A phenylalanine on a short helical stretch of a bacterial nucleotidyltransferase sits in the middle of the site this nanobody addresses, with prolines, glycines and charged residues around it. Nothing here has been assayed: every structure and every effect on binding is a model's prediction.

The target: MGHLGVREKKLKAFLARVNERFPLERAILFGSRARGDELKDSDYDLILVSPAFFGLGFSQRVGEVLKLWDLEVGVEPLCYTPEEFEERSRKITIVAESLREGRQVWPD

The starting nanobody: QLQLVESGGGLVQAGGSLRLSCTASGSADAIGWFRQGPGKEREFVAVIFLASGRKYYVDSVKGRFTISRDNAKNTLYLQMNSLKSEDTAVYYCAAQDLIDKDAVYWGKGTRVTVSS

Backbone model:
Amino acid sequence: MGHLGVREKKLKAFLARVNERFPLERAILFGSRARGDELKDSDYDLILVSPAFFGLGFSQRVGEVLKLWDLEVGVEPLCYTPEEFEERSRKITIVAESLREGRQVWPD
Amino acid sequence: QLQLVESGGGLVQAGGSLRLSCTASGSADAIGWFRQGPGKEREFVAVIFLASGRKYYVDSVKGRFTISRDNAKNTLYLQMNSLKSEDTAVYYCAAQDLIDKDAVYWGKGTRVTVSS
Repeated sequence: MGHLGVREKKLKAFLARVNERFPLERAILFGSRARGDELKDSDYDLILVSPAFFGLGFSQRVGEVLKLWDLEVGVEPLCYTPEEFEERSRKITIVAESLREGRQVWPD
Repeated sequence: QLQLVESGGGLVQAGGSLRLSCTASGSADAIGWFRQGPGKEREFVAVIFLASGRKYYVDSVKGRFTISRDNAKNTLYLQMNSLKSEDTAVYYCAAQDLIDKDAVYWGKGTRVTVSS
């Protein structure tokens, strides 16, 4: 049996911190780190889905999530309630693309 | 502007029950509850999405709190059972539109105190 890479363990720790503040229904990693063709300093591209984003504006959600991020590289979080996520997944959007090409990282 | 009026807060012993009400002056896409304990940040408690009827709760209240609504009265309820001292907080009703703007509306809050 292998073990998780150091970055995957750090990502899971971050998602656990997010889940404590904003209970996650799911999280999806997409972009270069999901494809495996990332550069060393590539950002993480994440979709985070939580009903607890209800009551926060979009920019505020991102700001709250960024406070919890502690990895060396950047993150580009897209923060949706479940209903917002469903709405965007039905349109030609980055969300629809991420469902085709990303991988779920929460729950794992 | 949407107006939200909470009621039903009070003092209750641990293990007891309380029902909060929130009356809305109009409609929204999502309506729910937040709470703020002494010296703490405001936290999500529960929400109902009105089109789908789907309900969500923070883990610490699952199985103890139930969100519901009476459409005829345009009133949201939070039934709180098996109350614990850590449930002591000011409870706020909140409403949000999902489609065309990022507006969030808040009530003034109702205080809940759970004595041990």

Residues are numbered sequentially along each chain, without an antibody scheme. That phenylalanine is target Phe54, and binder Ala30, Phe34, Phe44, Val47, Ala94 and Gln96 gather around it. Each round makes substitutions in the incumbent, the best binder so far, and only a winning round's substitutions carry forward.

Problem 1. Would you expect F49H, Y56W and Q96W to loosen the binder's hold?

Solution. Yes, the predicted hold loosens. Originally, binder Phe49 rests against target Thr81 and Glu83, and binder Tyr56 against target Pro51 and Pro82. Binder Gln96 hydrogen-bonds to the target backbone at Gly55 and Leu56, which a bulky tryptophan may struggle to match. The variant has no reliable pose to confirm this.

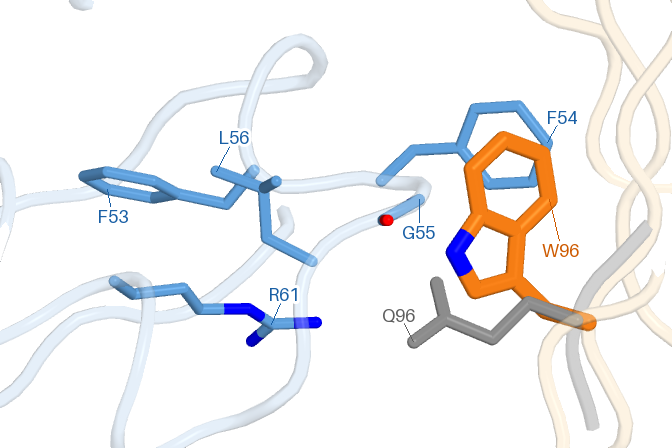
Q96W overlaid on the earlier pose near target Phe54, Gly55 and Leu56, with the old side chain gray, the new one orange and target residues blue. These views use one predicted model apiece and draw its polar contacts as dashes; the text goes by what most predictions agree on, which may be fewer bonds.

Problem 2. Does binding rise after F49L and Y56W?

Solution. No, predicted binding falls, and the binder's placement is uncertain even with Gln96 intact. Aromatic rings stack well on prolines, but tryptophan may be too broad here, while leucine gives up a flat packing face.

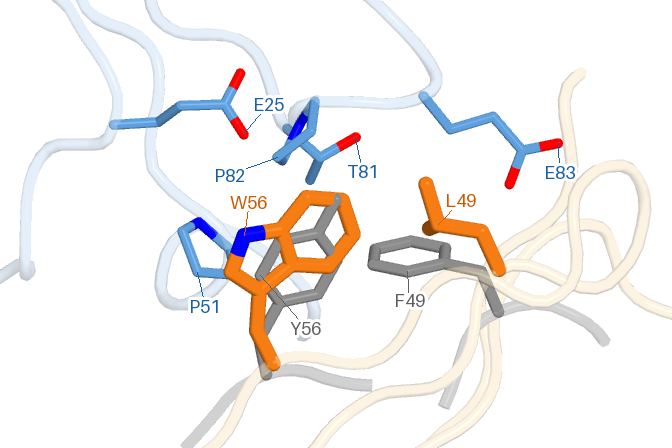
Y56W and F49L beside target Pro51, Thr81, Pro82 and Glu83.

Problem 3. Is G32V with D102T affinity-enhancing, affinity-reducing or neutral?

Solution. Affinity-reducing in the model, with no dependable pose. Binder Gly32 grazes target Phe54, so valine may crowd it. Threonine may also lose the hydrogen bond from binder Asp102 to the backbone of target Phe58.

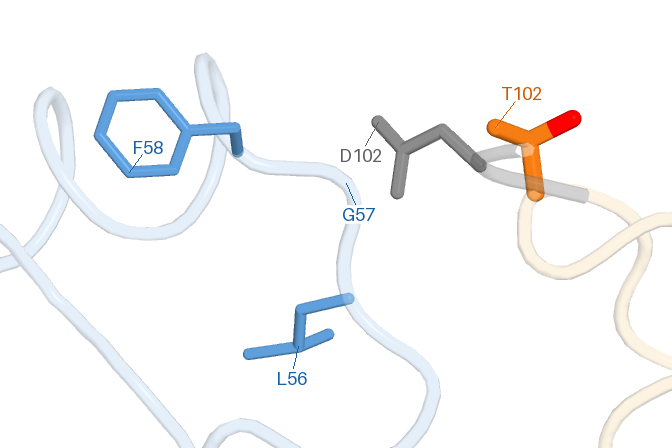
D102T beside target Leu56, Gly57 and Phe58.

Problem 4. Should G32P and V104I weaken the grip?

Solution. Yes, the computed grip weakens. Binder Val104 lies against target Gly55, where there may be little room for isoleucine, and proline could strain the binder's backbone at 32. No trustworthy complex emerges to test either idea.

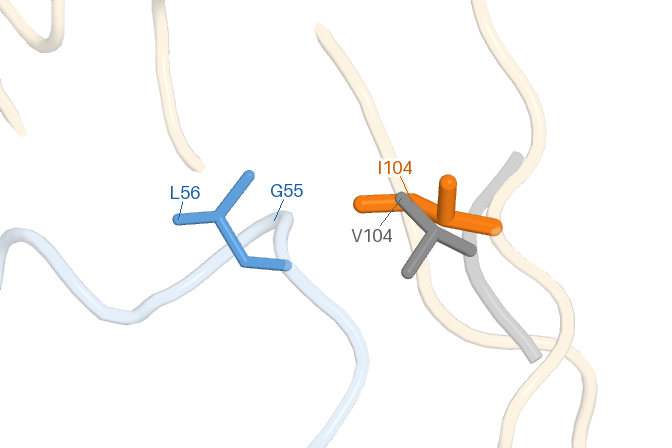
V104I overlaid on the earlier pose near target Gly55 and Leu56.

Problem 5. Do I31Y, F49Y and A95I raise binding?

Solution. No, modelled binding drops and the pose is unresolved. Binder Ile31 and Ala95 only brush target Phe54. Enlarging them may disturb the nanobody's own packing, and the hydroxyl added at 49 may fit poorly by target Thr81 and Glu83.

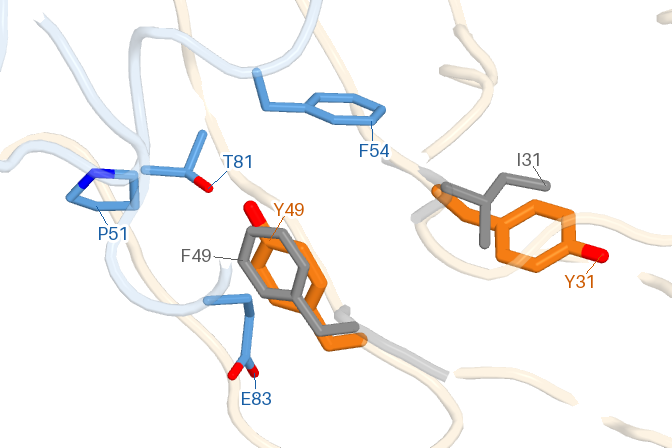
F49Y and I31Y with target Pro51, Phe54, Thr81 and Glu83.

Problem 6. How would you classify R54K with D102E?

Solution. As affinity-enhancing, by prediction, so both enter the incumbent. The contacts explain little. Binder Arg54 skims target Glu83, whereas lysine finds no lasting partner. Binder Glu102 loses aspartate's hydrogen bond and only grazes target Gly57 and Phe58. The visible gain is elsewhere, as binder Phe49 reaches target Pro82.

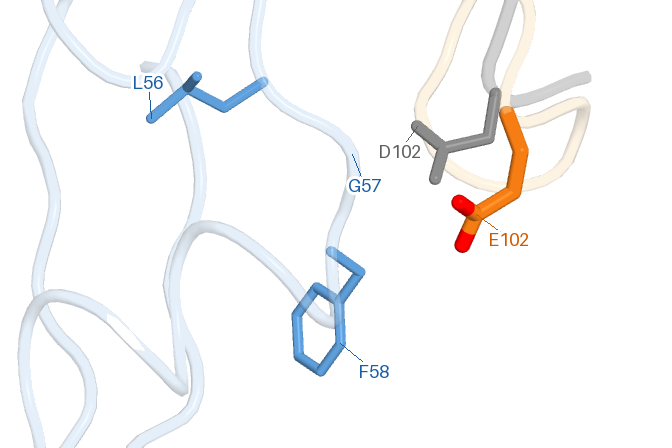
D102E beside target Leu56, Gly57 and Phe58.

Problem 7. Would A94F, I99Y and D100E loosen the hold?

Solution. Yes, the predicted hold loosens greatly, leaving no credible pose. A ring replacing binder Ala94 could collide with target Phe54. Tyrosine may also upset the fit of binder Ile99 against target Phe58, Arg61 and Glu84, including its backbone hydrogen bond to that glutamate. Binder Asp100 has only a glancing contact with target Arg88 to lose.

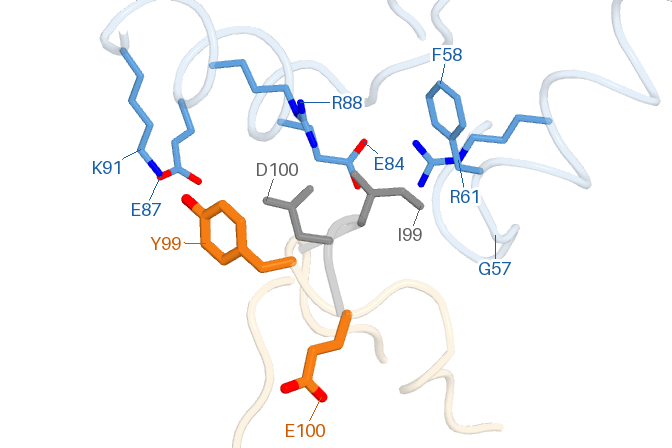
I99Y and D100E overlaid on the earlier pose near target Phe58, Arg61, Glu84 and Arg88.

Problem 8. Does binding improve with A30D, S52Y and Y56F?

Solution. No, computed binding falls sharply, and the binder cannot be placed reliably. Aspartate at 30 would put a charge against greasy target Phe54, while tyrosine at 52 may forfeit serine's hydrogen bond to target Glu83. The cost of removing the hydroxyl at 56 cannot be separated out.

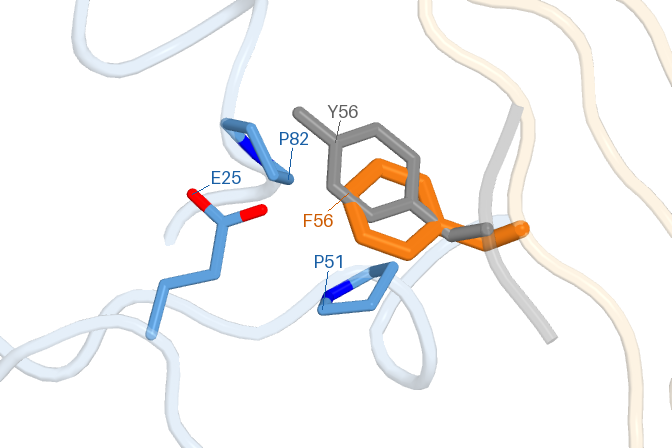
Y56F beside target Glu25, Pro51 and Pro82.

Problem 9. Do F49L, A95W and V104T enhance affinity, reduce it or leave it alone?

Solution. They greatly reduce predicted affinity, with no settled pose. The binder loses the ring spanning target Thr81, Pro82 and Glu83, gains bulk near target Phe54 and turns more polar by target Gly55. Any of these could hurt.

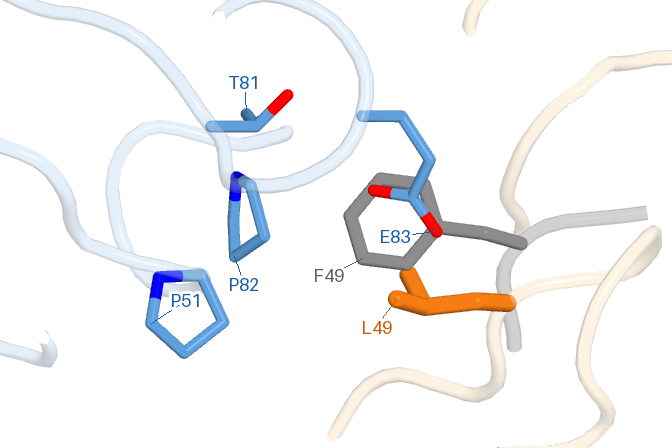
F49L beside target Pro51, Thr81, Pro82 and Glu83.

Problem 10. Would you expect I31T, S52K and A94P to slacken the grip?

Solution. No, the modelled grip tightens, and all three carry forward. Binder Lys52 trades serine's hydrogen bond to target Glu83 for a salt bridge with target Glu86, a plausible gain on this acidic helix. Binder Thr31 still brushes target Phe54, and Pro94 packs there as alanine did. Binder Gln96 loses its packing and both hydrogen bonds, but binder Phe44 gains target Pro23, and binder Val47 and Phe49 gain target Pro51.

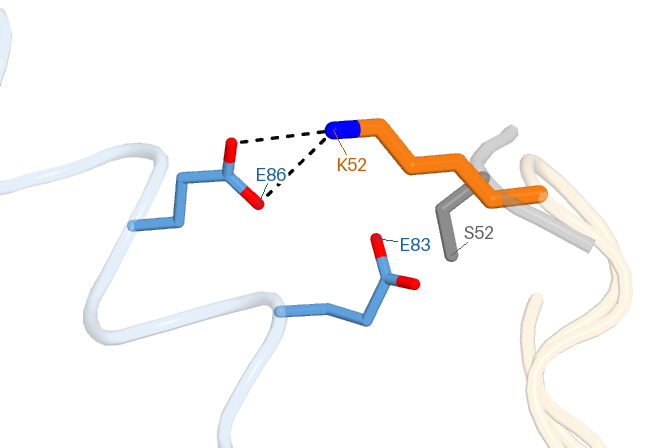
S52K beside target Glu83 and Glu86.

Problem 11. Does binding rise after the reversions T31I, P94A and E102D?

Solution. No, predicted binding falls steeply. In the incumbent, binder Glu102 now packs against target Phe58 and hydrogen-bonds to target Ser59 and the backbone of both. Aspartate keeps only the backbone bonds, suggesting that reach matters. Binder Gln96 recovers its contacts, but Phe44, Val47 and Phe49 each lose some packing, so position 102 may not be the whole explanation.

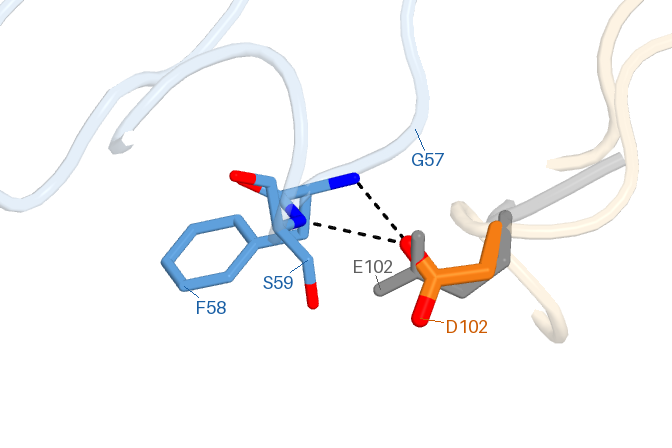
E102D beside target Gly57, Phe58 and Ser59.

Problem 12. Is the K52S, Q96K and V104L variant enhancing, reducing or neutral?

Solution. Reducing, for computed affinity. Binder Ser52 hydrogen-bonds to target Glu83 but surrenders the bridge to Glu86. Binder Lys96, replacing a lightly engaged glutamine, approaches positive target Arg61 without a compensating salt bridge. Leucine at 104 covers target Gly55 and Leu56 as valine does, so the charge changes are the likelier cause.

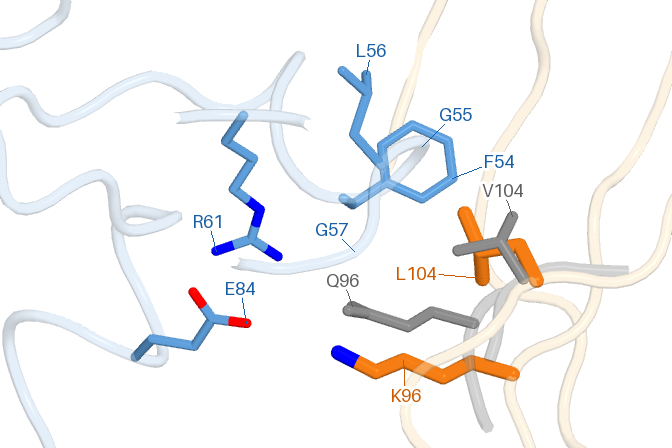
V104L and Q96K with target Gly55, Leu56, Arg61 and Glu84.

Problem 13. Should P94A and Q96R loosen the hold?

Solution. No, the predicted hold tightens, making this the incumbent. Binder Arg96 also lies near target Arg61, but it forms a salt bridge with target Glu84 that may outweigh the repulsion. Binder Ala94 keeps proline's contact with target Phe54. Other contacts shift both ways: binder Trp106 gains target Gly55, for instance, while binder Tyr56 loses a hydrogen bond to target Glu25.

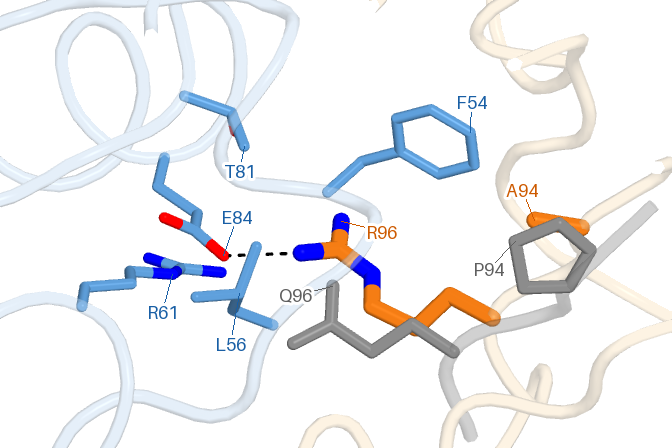
Q96R and P94A with target Phe54, Arg61 and Glu84.

Problem 14. Do F49M and R96K increase binding?

Solution. No, modelled binding drops heavily. Binder Met49 contacts target Pro82 and Glu83 but abandons Pro51, Phe54 and Thr81, all covered by the ring. Binder Lys96 lies against target Phe54 without the salt bridge, and binder Ala30 and Phe44 stop packing on that residue. The hydrophobic center seems to have loosened.

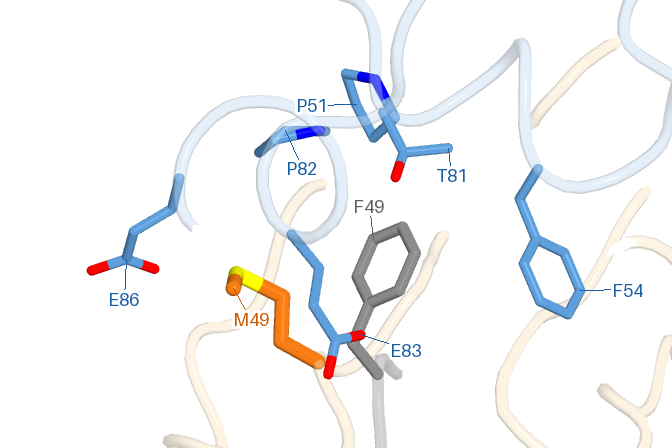
F49M among target Pro51, Phe54, Thr81, Pro82 and Glu83.

Problem 15. How would you classify G32Y, V47I and Y56R together?

Solution. As strongly affinity-reducing in the prediction, with no convincing pose. Binder Gly32 and Val47 both border target Phe54, so larger residues may overfill its pocket. Flexible, charged arginine is probably a poor replacement for the ring lying on target Glu25, Pro51 and Pro82.

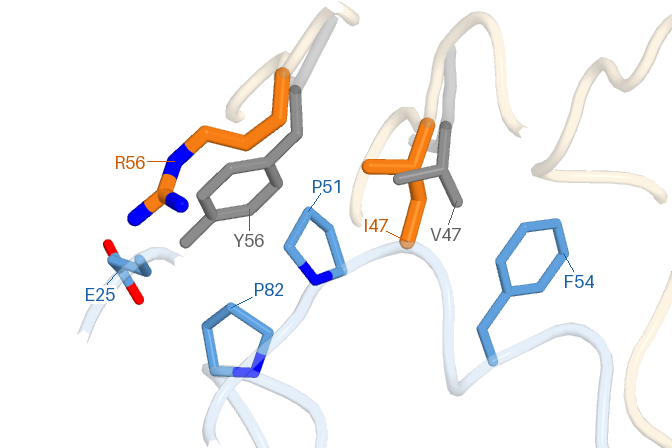
Y56R and V47I overlaid on the earlier pose near target Glu25, Pro51, Phe54 and Pro82.

Problem 16. Would Y56F, A94E and V104M weaken the grip?

Solution. Yes, the computed grip is far weaker and the pose uncertain. Burying glutamate where binder Ala94 meets target Phe54 is a likely cost, though the other two substitutions also alter packing residues.

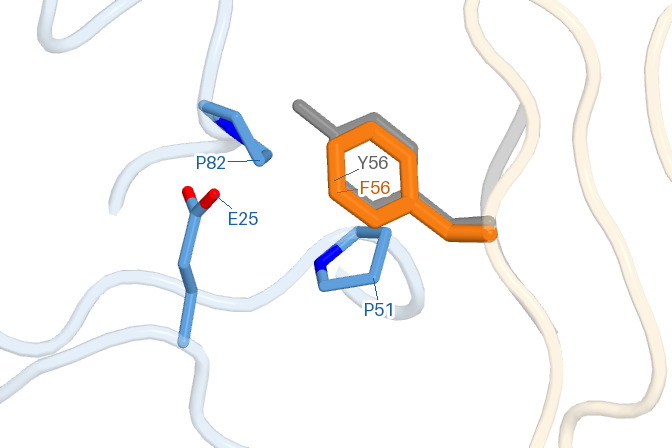
Y56F with target Glu25, Pro51 and Pro82.

Problem 17. Does binding rise after D29S, T31I and R96K?

Solution. Yes, predicted binding rises, and all three are kept. With Phe49 present, binder Lys96 retains the bridge to target Glu84, which casts suspicion on F49M in round 14. Binder Ser29 newly grazes target Glu83, and binder Ile31 just brushes target Phe54, as threonine does. The benefit may lie elsewhere: binder Glu41 pairs with target Arg21, and binder Lys101 and Glu102 gain hydrogen bonds to the target backbone at Phe58 and Ser59, respectively.

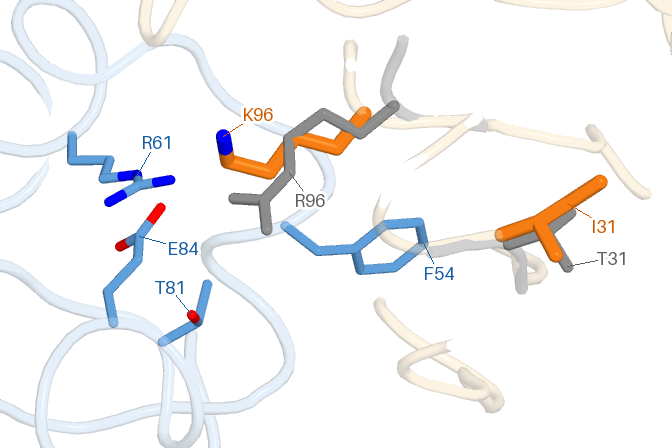
R96K and T31I with target Phe54, Arg61, Thr81 and Glu84.

That variant is the overall best, predicted to bind far better than the start through a net change of D29S, S52K, R54K, Q96K and D102E.

The final nanobody: QLQLVESGGGLVQAGGSLRLSCTASGSASAIGWFRQGPGKEREFVAVIFLAKGKKYYVDSVKGRFTISRDNAKNTLYLQMNSLKSEDTAVYYCAAKDLIDKEAVYWGKGTRVTVSS

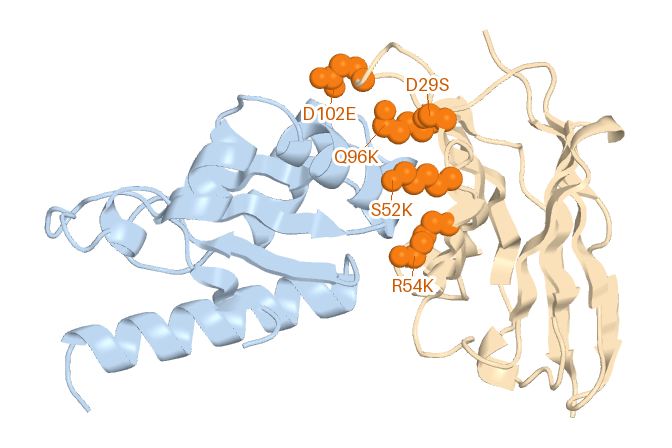
The whole final complex, with the target pale blue, the binder pale orange and side chains that differ from the start as orange spheres.

What does this target want? Every round combines substitutions, so lessons about single positions are inferences. The predictions favor a snug, nonpolar pocket for target Phe54, built from binder Ala30, Phe34, Phe44, Val47, Phe49 and a compact alanine or proline at 94. They also favor binder Tyr56 on target Pro51 and Pro82, and binder Val104 and Trp106 over target Gly55.

Around that center, the better designs use long, charged side chains: lysine at 52 for target Glu86, lysine or arginine at 96 provided it reaches target Glu84, glutamate at 41 for target Arg21, and glutamate at 102 for target Phe58 and Ser59. The predictions argue against adding bulk or charge inside the pocket, leaving an unpaired positive charge beside target Arg61, and replacing binder Gly32, Phe49, Tyr56 or Val104.